Q: An aspartate sits in a short loop between helices of the target, UPF0122 protein GX299_10675. How does this antibody Fv meet it?

Target: MDDILELTLLYDFYGELLTQKQKLVYEMYYQNDLSLSEIGQELSVSRQAVRDQLKRTEGILYGYEQKLQLVSRFLQQQRAVRQMKHMIEELEKQYSLSEEGIAALEKIKGIADEILE

Starting Fv: VH: EVQLLESGGGLVQPGGSLRLSCAASGFTFSSRAMSWVRQAPGKGLEWVSSIRSDGSSTYYADSVKGRFTISRDNSKNTLYLQMNSLRAEDTAVYYCARDLESSRRVRYEFTVWGQGTTVTVSS VL: QAVLTQPASLSASPGASASLTCTLRSGINVRAYRIYWYQQKPGSPPQYLLRYVTDSDKQQGSGVPSRFSGSKDASANAGILLISGLQSEDEADYYCMIGNNREAVFGGGTKLTVL

Modelled complex:
Amino acid sequence: MDDILELTLLYDFYGELLTQKQKLVYEMYYQNDLSLSEIGQELSVSRQAVRDQLKRTEGILYGYEQKLQLVSRFLQQQRAVRQMKHMIEELEKQYSLSEEGIAALEKIKGIADEILE
Amino acid sequence: EVQLLESGGGLVQPGGSLRLSCAASGFTFSSRAMSWVRQAPGKGLEWVSSIRSDGSSTYYADSVKGRFTISRDNSKNTLYLQMNSLRAEDTAVYYCARDLESSRRVRYEFTVWGQGTTVTVSS
Amino acid sequence: QAVLTQPASLSASPGASASLTCTLRSGINVRAYRIYWYQQKPGSPPQYLLRYVTDSDKQQGSGVPSRFSGSKDASANAGILLISGLQSEDEADYYCMIGNNREAVFGGGTKLTVL
């Protein structure tokens, strides 16, 4: 889901600003795929309490993003690099390049791949 | 009986390519995530890649990212691993494994394993 | 630092118990993970043994004897596989594993010898 992907990125950028308990519950649910029931059993709280804590943590992460926009900027950079890589691939299709030209474009694509991953 | 049968292994030079296949039977293939796990000679297990039941998400170990591509054909009950730019350290037995998934992601719960196919990368 | 650390080998007598540890590195918490265990005998693929989250949330693999059980030691940040009533056929390599939204990671494995 787009929401799960977005929350993963929010945590990658802002997770160190959370308390240890907030991190633990978030990791259990979103990263490690434990159910609300499993988390509640581990923490000796109800499933609803776990859901409420997750919702509060999500609100905090979105609050940081609203002010800092680090996820938004990251995603914009990712799109730009993918577009550059696509343009290089189209160039390779349209022209007969020398071996040196092909090697140079492969180096540039290699740099793009490092940024995208 | 649930069965997974890998094929496509062999000897290849560094920089070469191979495509592994895993034929699945005895369960509804299209409802299960699938994974590749490898084992270098005399070494432990290393997860390589996973794919969701509908192919919507793929997962790769850092050591193979950009070089390997996992795919599936649900009409043929077959899992694939395309391996490009092979290196000596990719030498291993490659196991196909049946996995599990939730609405969030694959779970890496490998309850059924194939017998493996051997890939040797050597000059 | 390895994500999961297992002792390379362990020996125990028939009929005794063996306790195999799987220690998570600092920075991650065993309480937050399902712990998976696999057995591998020479020349064979691995076989799923069990998963453990809590005493009320665990699963034994199909056909796996009840003398195999999982637990966690939170103070040691470790998953534990207990094999009671050891039999000669329990001699094998044992791997623990955890996973998250990016990867699955196996421990290095423990060779269990039954003497």

A: That is target D33, which forms salt bridges with R104 and R107 of the heavy chain (HC) and a hydrogen bond with HC S102. The light chain (LC) reaches the same loop and the flanking helices, including target E38 and E42. Numbering is sequential along each chain, and residues without a chain label are the target's. All structures and binding effects here are inferred by computation rather than observed.

Q: The first trial pairs HC R32Y with HC S103E. Is binding increased, decreased or unchanged?

A: Increased, by prediction. In CDR-H3, HC S103 has no lasting contact, whereas the longer glutamate reaches Y29 and hydrogen-bonds to it. Next door, HC R104 comes to rest against Y30 and gives up its packing and backbone hydrogen bond with D33. HC position 32, in CDR-H1, makes no sustained contact as either residue. The new bond is a plausible cause, but neither swap is tested alone. Both enter the working design.

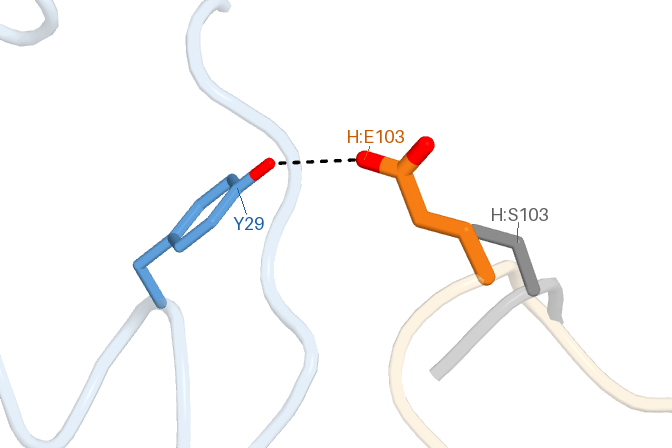
HC S103E beside target Y29, with the old side chain in gray, the new one in orange and target residues in blue. Dashes in these pictures mark polar contacts in a single prediction; the description keeps to bonds found in a majority of the models.

Q: Does the LC R102T variant gain or lose affinity?

A: It loses predicted affinity. This CDR-L3 arginine forms a salt bridge with D12, and the short, neutral threonine finds no stable partner. HC R104 also shifts its packing from Y30 to D33, and LC R31 loses its bond to the E42 backbone. The missing charge pair probably matters, and arginine stays.

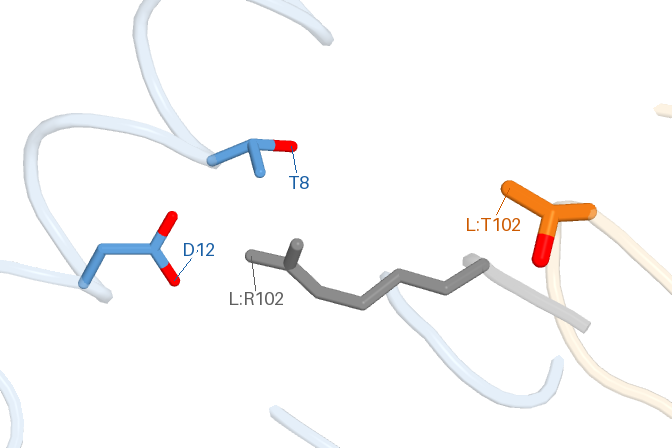
LC R102T with target T8 and D12.

Q: Is LC N100L a stronger binder than the working design, or a weaker one?

A: A weaker one, as modelled. The CDR-L3 asparagine only grazes Q31 and N32. Leucine may suit those polar neighbors less well, but the variant cannot be placed reliably, so the contacts leave the cause open. Asparagine is kept.

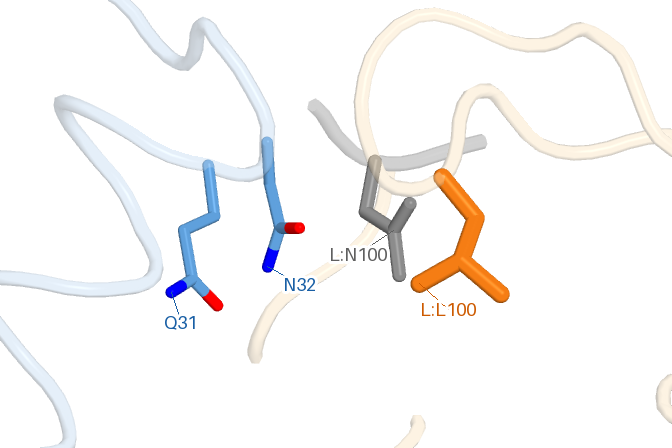
LC N100L with target Q31 and N32.

Q: Does LC Y33K make the antibody less effective at binding?

A: Yes, it is predicted to be far less effective. The CDR-L1 tyrosine lies against N32, and with lysine no dependable complex emerges. A flexible, charged side chain may be a poor substitute for the ring's packing surface. The swap is dropped.

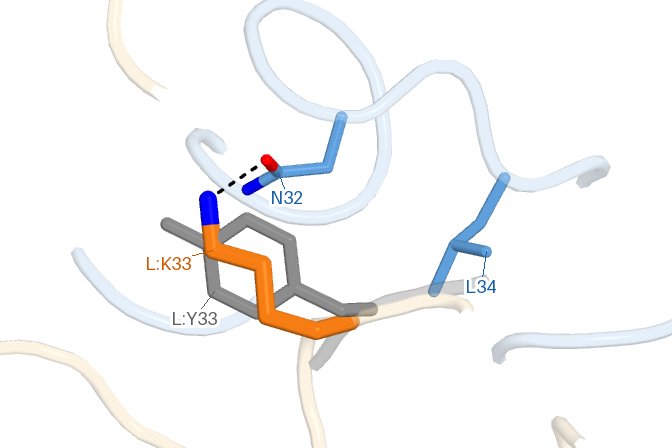
LC Y33K with target N32 and L34.

Q: What are HC R107Y and LC N100M together likely to do to binding?

A: Likely diminish it greatly. Tyrosine cannot reproduce the salt bridge from HC R107 to D33, and methionine removes the amide beside Q31 and N32. The variant's position on the target is uncertain, and this trial cannot divide the loss between the swaps. Neither is kept.

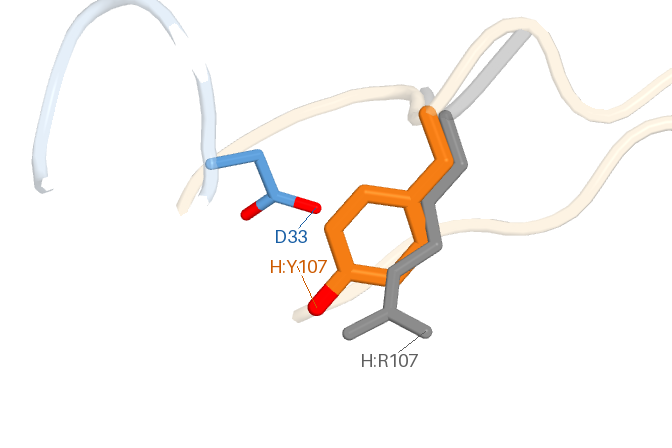
HC R107Y near target D33, with the variant laid onto the earlier design's pose.

Q: How would you classify binding with LC R34K plus LC V53Y: increased, decreased or unchanged?

A: Sharply decreased, in the prediction. LC R34, in CDR-L1, forms salt bridges with D33 and E38 and bonds to the D33 backbone, while LC V53, in CDR-L2, rests against E38. Shortening one and enlarging the other could disturb this shared patch, though there is no trustworthy structure to show how. The working design stands.

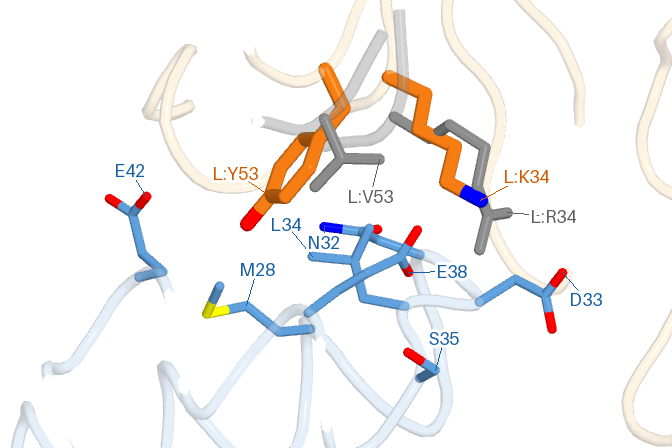
LC R34K and LC V53Y with target residues including D33, L34 and E38.

Q: Does LC R34K alone gain or lose affinity?

A: It gains predicted affinity. Lysine keeps the salt bridge and backbone hydrogen bond with D33 and now packs against D33 and L34. The bridge to E38 goes, as does the packing of HC R105 against D33, but a closer fit to the loop seems to outweigh them. This points to LC V53Y, at least alongside lysine, as the trouble in the previous pair. LC R34K joins the working design.

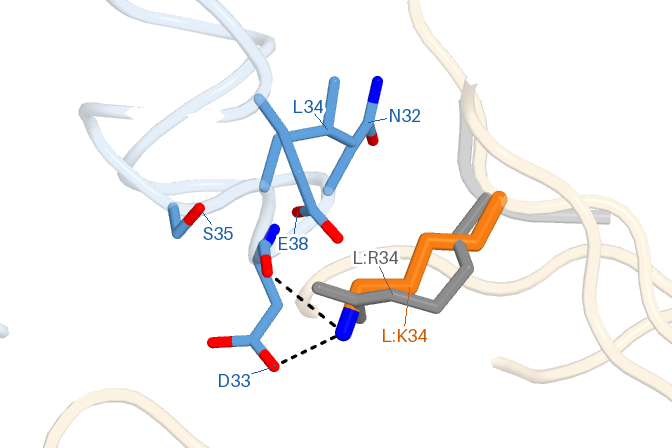
LC R34K with target residues including D33, L34 and E38.

Q: Which better describes HC S102Y, a stronger binder or a weaker one?

A: A much weaker one, computationally. The small serine hydrogen-bonds to D33, and the tyrosine variant has no convincing placement. Tyrosine also carries a hydroxyl, but at the end of a large ring that probably cannot fit among the side chains surrounding D33. Serine remains.

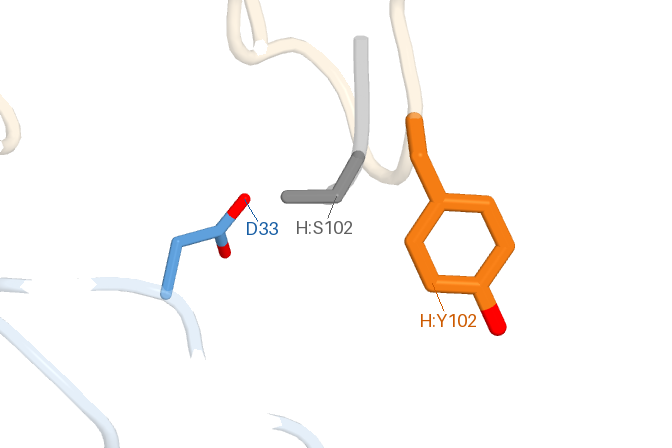
HC S102Y with target D33.

Q: Does HC R107Y by itself render binding less effective?

A: Yes, far less effective in the model, with no well-defined bound arrangement. This swap is thus enough for a large loss without LC N100M. The likely reason is that D33 loses a positive partner, which a neutral ring cannot replace. Arginine is retained.

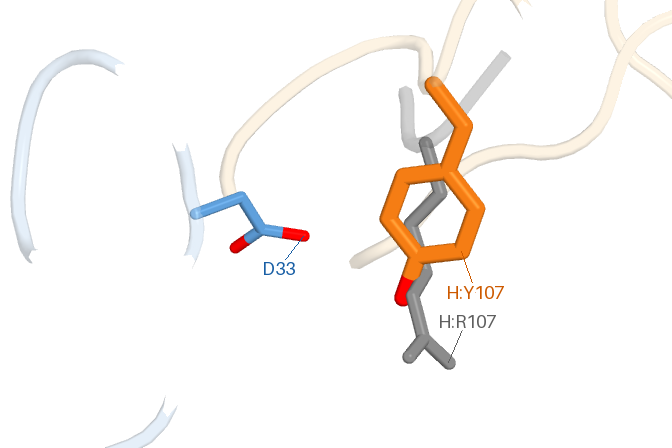
HC R107Y with target D33.

Q: What's HC R104Y likely to do to binding?

A: Likely diminish it. Tyrosine preserves the packing against Y29 and Y30 and adds I4, but it lacks arginine's salt bridge to D33 and hydrogen bonds to the Y29 and L34 backbones. The extra nonpolar contact apparently does not repay those losses, so the swap is set aside.

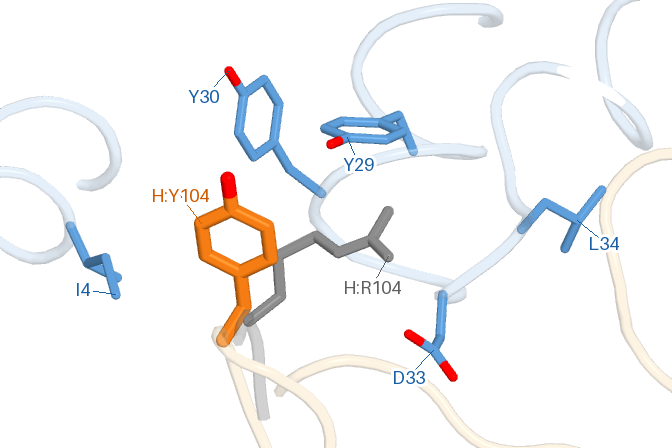
HC R104Y with target I4, Y29, Y30, D33 and L34.

Q: With LC D57S, is binding increased, decreased or unchanged?

A: Increased, according to the prediction. The CDR-L2 aspartate hydrogen-bonds to Q41, but holds its negative charge close to E38. Serine stays against E38 and hydrogen-bonds to it instead of Q41, while framework residue LC K72 gains a salt bridge with E42. Replacing repulsion with a hydrogen bond plausibly explains the gain. The working design takes this swap.

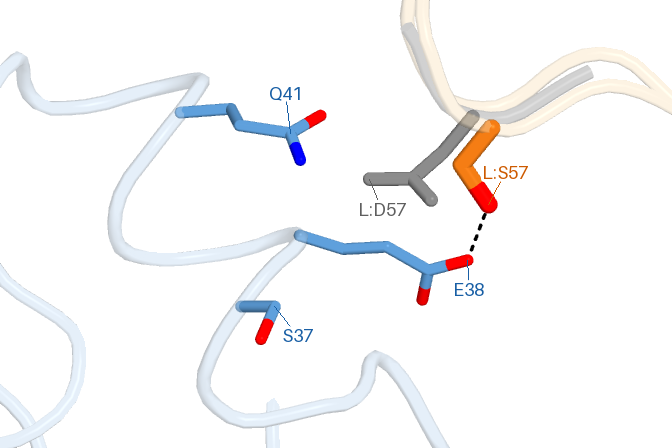
LC D57S with target S37, E38 and Q41.

Q: Does combining LC A32I and LC Y33L gain or lose affinity?

A: Neither; predicted affinity is about unchanged. Isoleucine keeps alanine's backbone hydrogen bond to N32 and adds hydrophobic contact with L24 and M28. Leucine packs against N32 as tyrosine does, suggesting that a ring is not essential there. Meanwhile E42 loses its backbone bond with LC R31, its packing with LC T54 and its bridge with LC K72. Gains and losses may cancel, and the pair is not adopted.

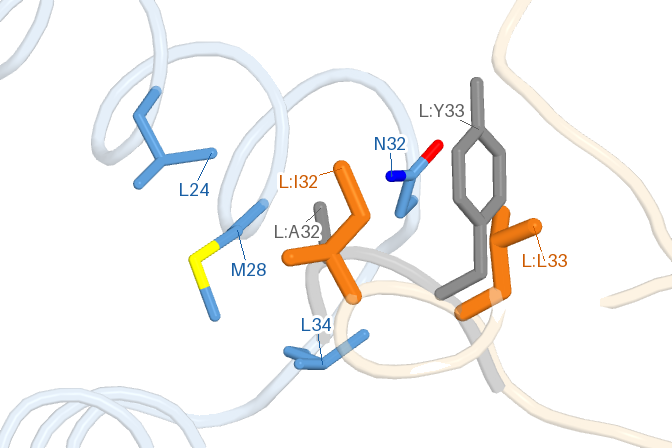
LC A32I and LC Y33L with target L24, M28, N32 and L34.

Q: Is LC T54Q a stronger binder than the working design, or a weaker one?

A: Neither; it is expected to bind about equally. The CDR-L2 threonine hydrogen-bonds to Q41 and touches Q41 and E42. Glutamine instead bonds to the E38 backbone and lies against E38 and Q41, and the LC K72 bridge to E42 disappears. It looks like an even exchange, and threonine stays.

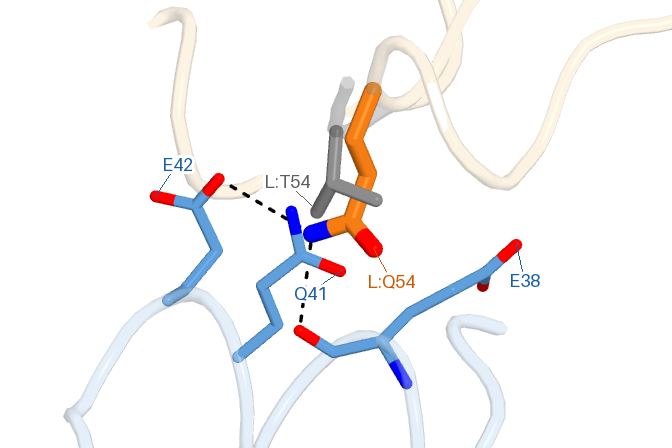
LC T54Q with target E38, Q41 and E42.

Q: Does LC R31L make binding less effective?

A: No; about equally effective, as computed. Leucine still rests against E42, without this CDR-L1 arginine's salt bridge or bond to the E42 backbone, and LC A32 picks up contact with M28. Either that compensates or the charge pair contributes little. The working design keeps arginine.

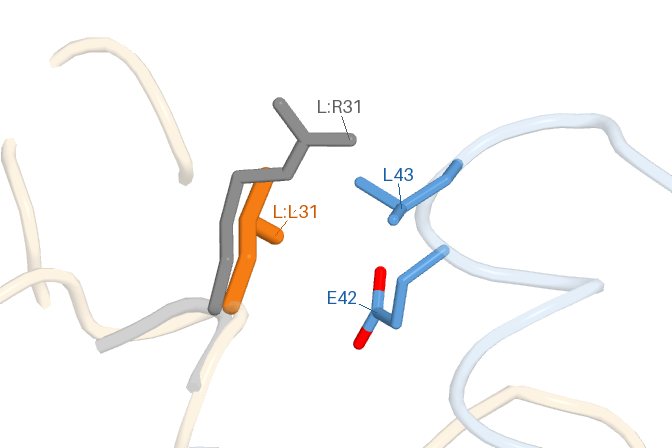
LC R31L with target E42 and L43.

Q: What's LC T54S likely to do to binding?

A: Likely next to nothing. Serine retains the hydrogen bond to Q41 but, lacking threonine's methyl group, loses the packing against Q41 and E42. The LC R31 bond to the E42 backbone and the LC K72 bridge also go, again suggesting that contacts with E42 count for little. The swap is not carried forward.

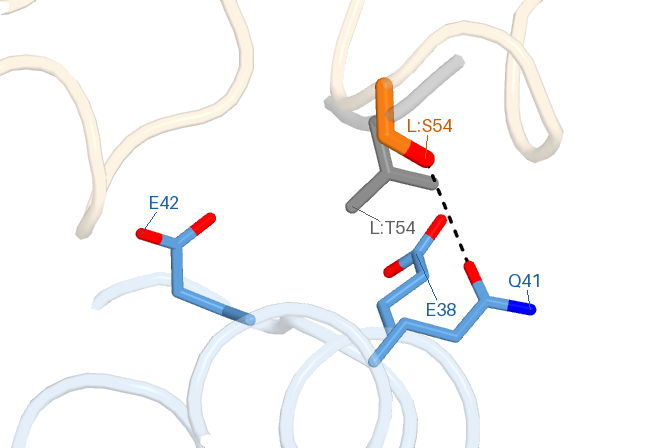
LC T54S with target E38, Q41 and E42.

Q: Which design ranks best overall?

A: The one carrying HC R32Y, HC S103E, LC R34K and LC D57S. It is predicted to bind far better than the start, with moderate confidence in its modelled interface.

Its sequence: VH: EVQLLESGGGLVQPGGSLRLSCAASGFTFSSYAMSWVRQAPGKGLEWVSSIRSDGSSTYYADSVKGRFTISRDNSKNTLYLQMNSLRAEDTAVYYCARDLESERRVRYEFTVWGQGTTVTVSS VL: QAVLTQPASLSASPGASASLTCTLRSGINVRAYKIYWYQQKPGSPPQYLLRYVTDSSKQQGSGVPSRFSGSKDASANAGILLISGLQSEDEADYYCMIGNNREAVFGGGTKLTVL

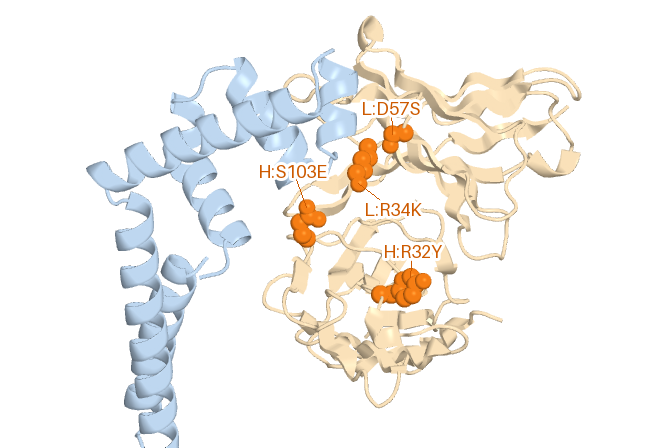
The whole final complex, with the target in pale blue, the binder in pale orange and side chains that differ from the start as orange spheres.

Q: What does this target want from a binder?

A: The predictions favor positive charges and hydrogen bonds gathered around D33: arginines at HC 104 and 107, lysine at LC 34 and a small serine at HC 102. Around that core they favor arginine at LC 102 for D12, an uncharged packing side chain at LC 33 for N32, asparagine over leucine at LC 100, and neutral serine at LC 57 beside E38. Glutamate at HC 103, facing Y29, is supported only together with HC R32Y. LC 31 and 54 tolerate the alternatives tried.

They disfavor tyrosine at HC 102, 104 or 107, and probably at LC 53, as well as lysine at LC 33 and a negative charge at LC 57. Added packing is not expected to help when it costs the polar contacts to the D33 loop.